A tyrosine on one helix of the flagellar secretion chaperone FliS, from Gammaproteobacteria, marks the site considered here. In the starting model, a 64-residue minibinder sets the loop between its two helices against this ring, while the helices lie along a surface of mixed nonpolar and charged residues.

The target sequence is: MTYGKKRALSQYGKVAAQSEGEYASPHRLVQMLMEGALDKMATAKGCIQRNDLEGKSAQITWATSIINGLRASLDPERGGEIAANLDDLYSYMLQRLVDANVANDVAIMDEVIGLMLEIKGAWDAMPEHIRLGRPAVEANG

The starting binder is: SLEDMTREEIRQLIADFKAARQKTVEGIERLAKKGSNPKTIRKGGKELKDMMDMLIEEAEEALQ

Modelled complex:
């Protein structure tokens, strides 16, 4: 019986409840996706540099999945907050990841990493109450 | 939330948003100049800038 992992996750839930502000809000979930994509792309650069082509392809595939997840997050929220131009930028980034993978080109990886850093920088600057179109004033204060 | 902030805190927030906006504009332009599709990069960058403009405008209205 392997419920040891479930028990550990339950204890993490209790600690997270005590630190209530540490539970992942929608804003933090997007931040975590961006950090994950950056981590996978950085790892892929390392793979290219040591000629680990299988590792490179795995990391790029993972980063691609994360970026598609970011695009899916945009789509449900586009009616209030995010315009088609940002989705087109993600699509460009996905094509450049394909190009980097085919060419084993660190400079193309650096381009995509740079673009993700600019997107993340803007996202990090947004207060949580504004970025989702949610009424910040639902509390009848 | 802006409701809980002092005027000095809101002014600092506006300064921080403007600095972040300027950094984003500059970073996007550097990336666009070396990218294979500068038009797409600049359009995405403009969207990021517009998001920050909205934050700045909201914070400036809170000072009114």
């Amino acid at each position: 019986m392997t419920y040891g992992k479930k028990r550990a996750l339950s204890q993490y839930g209790k600690v997270a409840a005590q630190s209530e502000g540490e539970y992942a809000s929608p804003h933090r979930l997007v931040q975590m996706l961006m950090e994950g994509a950056l981590d996978k792309m950085a790892t892929a650069k390392g793979c290219i540099q040591r000629n680990d082509l299988e590792g490179k392809s795995a990391q790029i595939t993972w980063a691609t999945s994360i970026i598609n997840g970011l695009r899916a997050s945009l789509d449900p929220e586009r009616g209030g907050e995010i315009a088609a131009n940002l989705d087109d930028l993600y699509s460009y980034m996905l094509q450049r990841l394909v190009d980097a993978n085919v060419a084993n080109d660190v400079a193309i990886m650096d381009e995509v990493i740079g673009l993700m850093l600019e997107i993340k920088g803007a996202w990090d600057a947004m207060p949580e109450h504004i970025r989702l179109g949610r009424p910040a004033v639902e509390a009848n204060g | 939330s802006l409701e809980d902030m002092t005027r000095e805190e809101i002014r600092q927030l506006i300064a921080d948003f403007k600095a972040a906006r300027q950094k984003t504009v500059e970073g996007i332009e550097r990336l666009a100049k070396k990218g294979s599709n500068p038009k797409t990069i600049r359009k995405g960058g403009k969207e990021l800038k517009d998001m920050m403009d909205m934050l700045i405008e909201e914070a400036e209205e809170a000072l009114q």

Nothing here is measured in the laboratory: the structures are predicted, and each effect is judged from a computed assessment of the interface. Each candidate makes one change to the working design, the best binder so far.

The first candidate carries T24K. Thr24, on the binder's first helix, only grazes target Glu118. With lysine there, the design is predicted to bind far worse. No reliable model of the complex emerges, so the cause is uncertain, but a long, charged side chain may not fit where threonine sits.

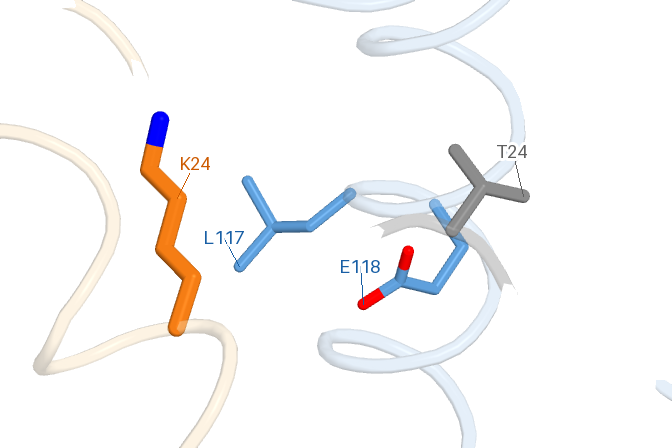
T24K laid onto the earlier pose near target Leu117 and Glu118, with the old side chain gray, the new one orange and target residues blue. These views use one predicted model apiece and draw its polar contacts as dashes; only those that persist from model to model count as bonds in the text.

G35H alters the binder's loop, where Gly35 lightly touches target Tyr92 and Glu111. The result is a large predicted loss, and the binder cannot be placed with confidence. A bulky ring may crowd this turn against the target.

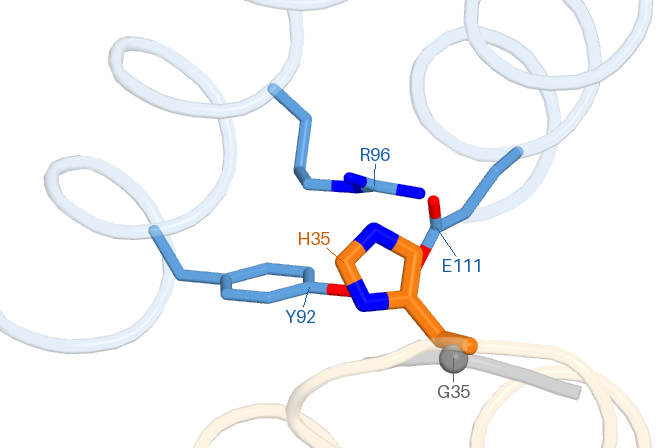
G35H laid onto the earlier pose, with target Tyr92, Arg96 and Glu111.

Phe17, on the binder's first helix, rests against target Ala125 and Pro127. Replacing it with aspartate, F17D, is predicted to weaken binding greatly. There is no dependable pose to inspect, but a short carboxylate is probably a poor substitute for a ring covering two nonpolar residues.

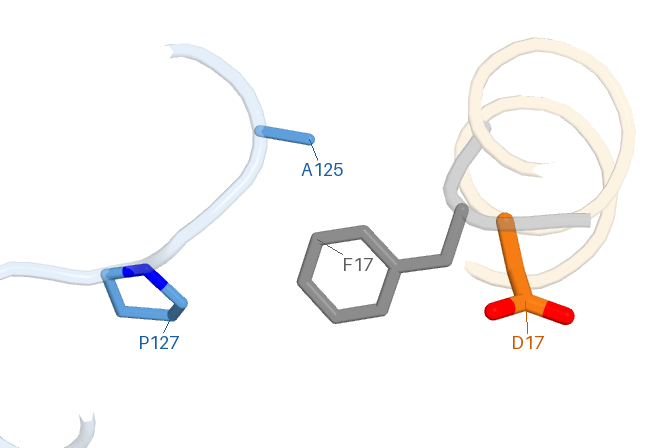
F17D laid onto the earlier pose beside target Ala125 and Pro127.

On the binder's second helix, E47R reverses the charge of Glu47, which skims target Ile82, Ala83, Asn85 and Leu86. This candidate is predicted to bind worse. Arg47 forms a salt bridge with target Asp88, but the binder shifts: its Ser36 loses hydrogen bonding to target Tyr92, and its Ile41 leaves target Leu115. The salt bridge and new contacts with target Met126 and His129 apparently fail to repay that cost.

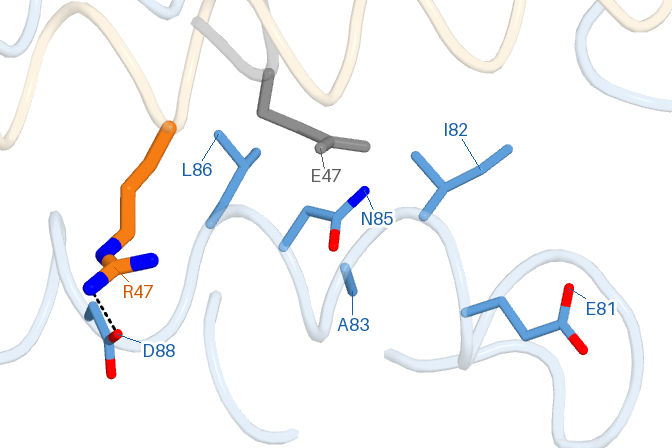
E47R with target Ile82, Asn85, Leu86 and Asp88.

K43T shortens the binder's Lys43, which lies against target Asn85. The change brings a predicted loss. Thr43 still touches the same asparagine, so the contacts do not explain the result, although threonine's lower preference for helices could contribute.

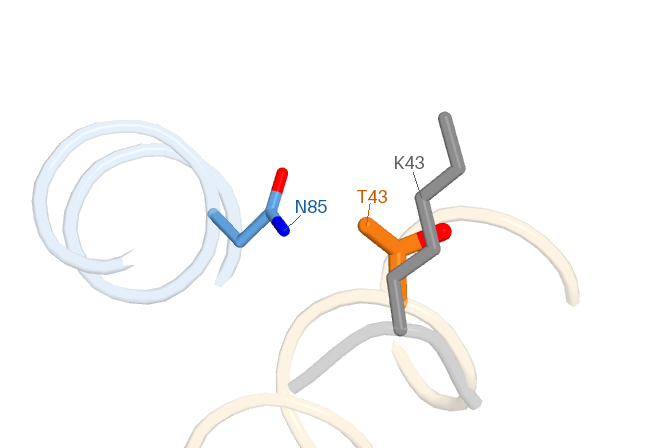
K43T beside target Asn85.

Near the start of the binder's second helix, Thr40 meets target Asp88 and Tyr92. The change T40L is predicted to weaken binding. Leu40 keeps the tyrosine contact and trades target Asp88 for Leu89. A nonpolar partner suits leucine, so the difficulty may lie in its greater length.

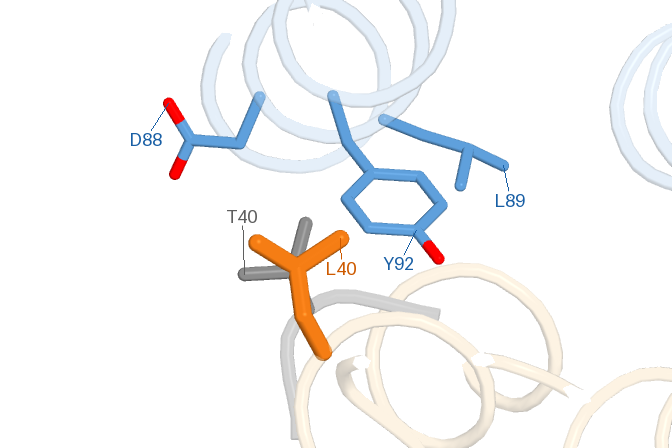
T40L among target Asp88, Leu89 and Tyr92.

I41L exchanges the binder's Ile41, nestled against target Tyr92 and Leu115, for its isomer. The predicted loss is large, and no trustworthy pose remains. Since both side chains have the same size and similar hydrophobicity, the position of the branch probably matters.

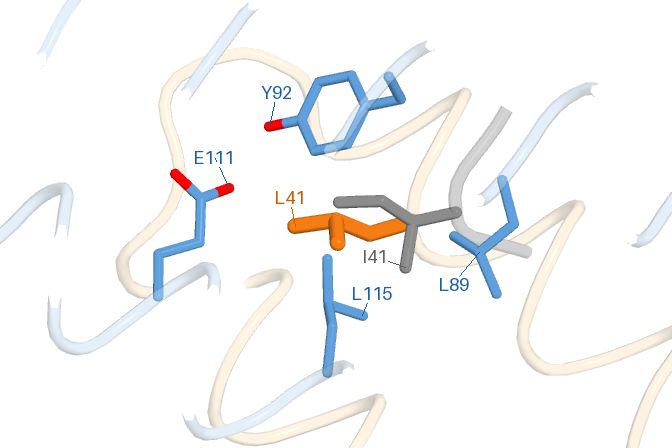
I41L with target Leu89, Tyr92, Glu111 and Leu115.

I28L makes the same exchange on the binder's first helix, where Ile28 leans on target Glu118. The candidate is predicted to bind worse. Its placement is too uncertain to show why; leucine may alter the local shape without filling any additional space.

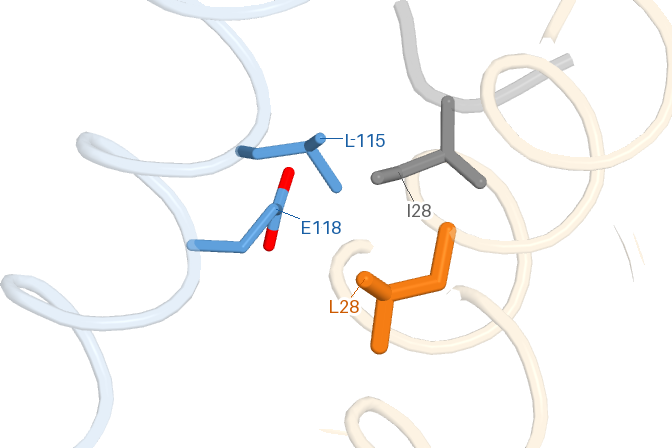
I28L near target Leu115 and Glu118.

T40Y returns to the binder's Thr40 and its contacts with target Asp88 and Tyr92. Tyrosine is predicted to weaken binding sharply, leaving no convincing arrangement of the two chains. As it fares worse than leucine, space at this position seems limited.

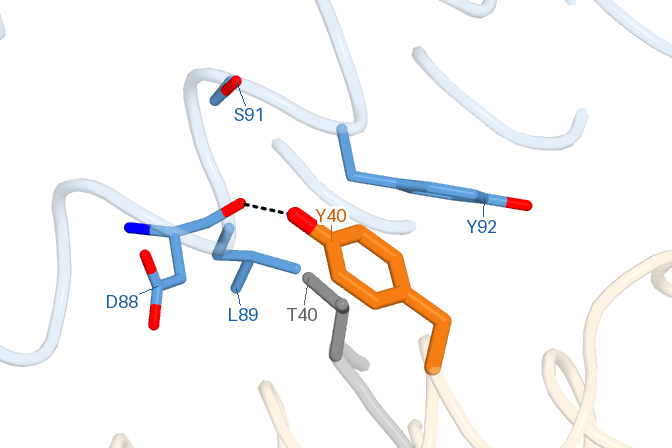
T40Y with target Asp88, Leu89, Ser91 and Tyr92.

The working design is still the starting sequence when E47A trims Glu47, in its glancing position near target Ile82, Ala83, Asn85 and Leu86. This time the candidate is predicted to bind far better. Ala47 settles against target Ile82 and Leu86, and binder Asp50 also reaches that isoleucine. A methyl group probably lets the helix sit closely on a nonpolar patch that suits neither glutamate nor arginine. E47A is carried forward.

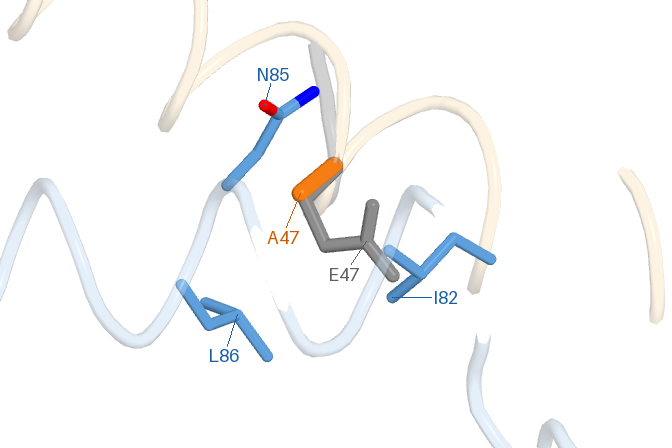
E47A, with the old binder laid onto the new pose, beside target Ile82, Asn85 and Leu86.

On this background, I28F puts an aromatic ring in place of the binder's Ile28, the neighbor of target Glu118. The outcome is a predicted gain. Phe28 retains that contact and reaches target Leu89, Leu115 and Ile119. Elsewhere, binder Leu2, Leu13 and Thr24 gain contacts, while binder Leu55 leaves target Ile130. The ring appears to fill a hydrophobic hollow that isoleucine and leucine cannot. I28F joins E47A in the working design.

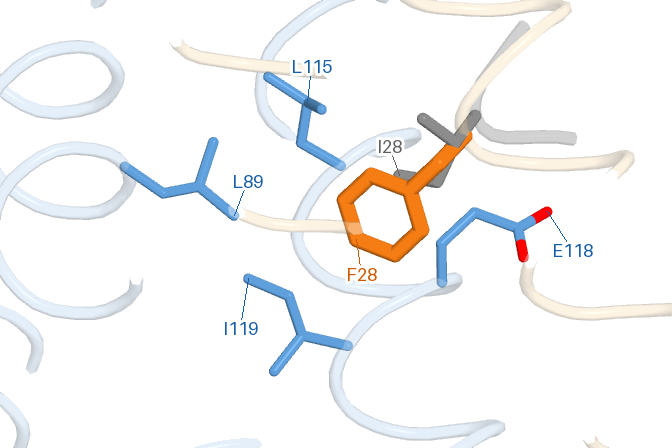
I28F among target Leu89, Leu115, Glu118 and Ile119.

T40V replaces the hydroxyl of binder Thr40, still against target Asp88 and Tyr92, with a methyl group. Predicted binding is about the same, and threonine stays. Val40 keeps both contacts and adds target Leu89, while binder Leu2 loses target Leu132. Together with the leucine and tyrosine candidates, made on the earlier background, this suggests that compact shape matters more here than the hydroxyl.

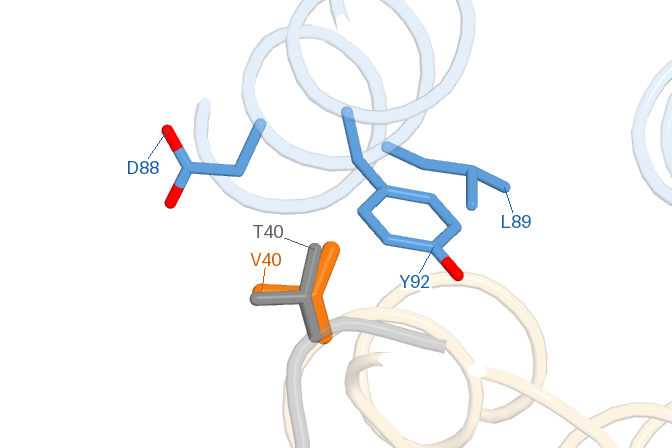
T40V with target Asp88, Leu89 and Tyr92.

Farther along the binder's second helix, Leu55 now touches target Ala8 and Met126. Making it polar with L55N gives neither a predicted gain nor a loss. Asn55 contacts target Met126 and Ile130, and some distant interactions lapse, including a salt bridge from binder Arg30 to target Glu118. The position may be exposed enough to accept either chemistry. The working design keeps leucine.

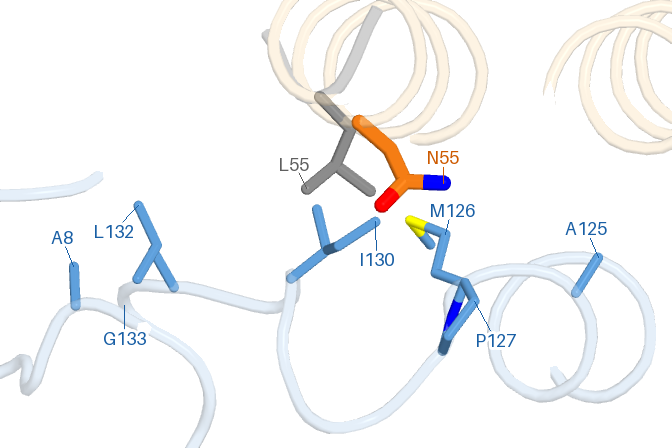
L55N near target Ala8, Met126, Pro127 and Ile130.

G35S gives a small side chain to the binder's Gly35, at the fringe of target Tyr92 and Glu111. The candidate is predicted to bind about equally well and is not adopted. Ser35 hydrogen bonds to both residues, but among other shifts, the backbone of binder Ser36 loses its bond to the tyrosine. Gains and losses may cancel, and the turn seems to have room for serine though not histidine.

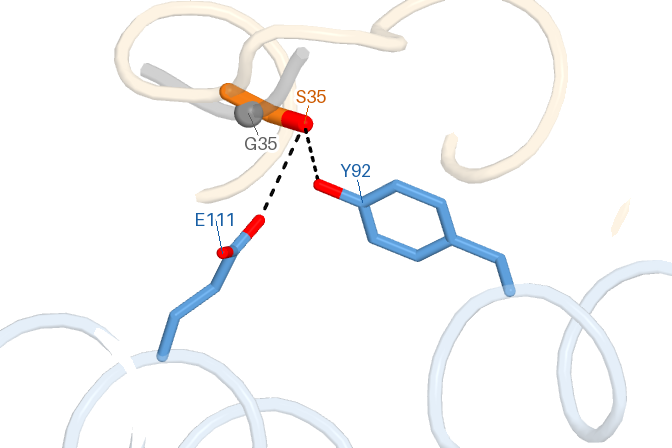
G35S beside target Tyr92 and Glu111.

E58G removes the side chain of binder Glu58, which lies on target Leu132. Predicted binding is essentially unchanged, so glutamate remains. Gly58 hardly reaches the leucine, binder Met51 loses target Ala8 and Gln11, and binder Met54 loses target Ile82. These contacts toward the end of the helix probably contribute little.

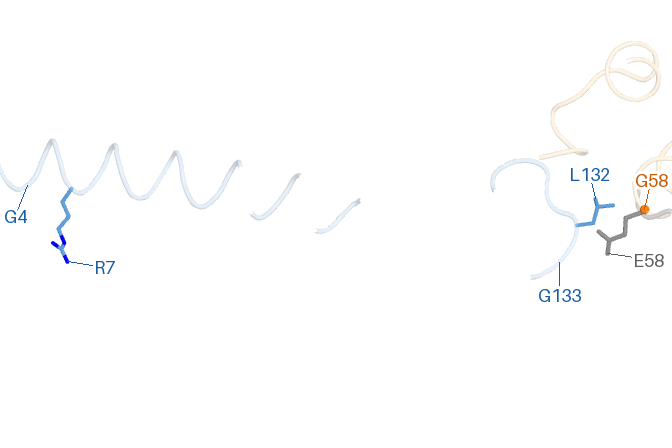
E58G with target Gly4, Arg7, Leu132 and Gly133.

Leu31, on the binder's first helix, covers target Gly114, Leu115 and Glu118. Enlarging it with L31Y leaves predicted binding much as it is. Tyr31 keeps those partners and adds target Glu111, while binder Ile41 loses target Leu115, perhaps an even exchange. The change is not kept.

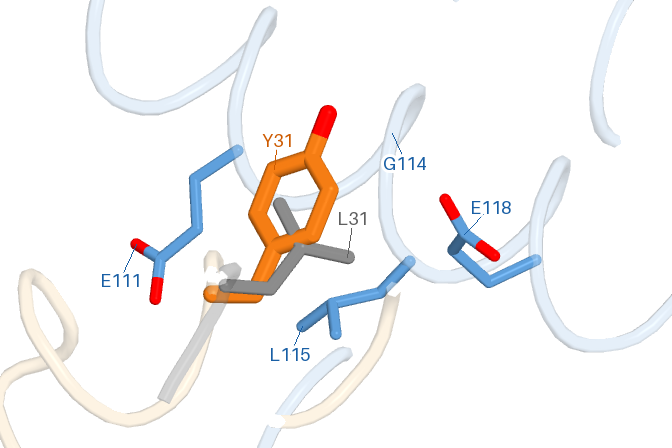
L31Y against target Glu111, Gly114, Leu115 and Glu118.

The best design of the series combines E47A and I28F, and is predicted to bind far better than the start, with a confidently modelled interface.

Its sequence is: SLEDMTREEIRQLIADFKAARQKTVEGFERLAKKGSNPKTIRKGGKALKDMMDMLIEEAEEALQ

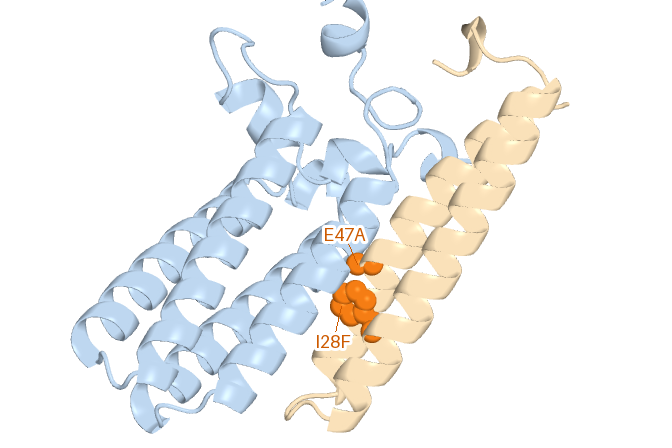
The whole final complex, with FliS pale blue, the binder pale orange and the side chains changed by E47A and I28F as orange spheres.

Against FliS, the predictions favor nonpolar side chains sized to the space available. Binder position 47 does best with a small one, alanine, against target Ile82 and Leu86. Binder position 28 does best with a large one, phenylalanine, reaching target Leu89, Leu115 and Ile119. The predictions also favor keeping the binder's aromatic Phe17 over target Pro127, its beta-branched Ile41 against target Tyr92 and Leu115, and its Lys43 beside target Asn85. Near the target's Tyr92, compact binder residues are preferred: glycine or serine at 35, and threonine or valine at 40.

The binder choices predicted to be costly are charged residues at 47, aspartate at 17, lysine at 24, bulky side chains at 35 or 40, leucine at 28 or 41, and threonine at 43. Positions 31, 55 and 58 each tolerate the one substitution tried. An added hydrogen bond or salt bridge does not by itself bring a predicted gain, and has to be weighed against the contacts it displaces.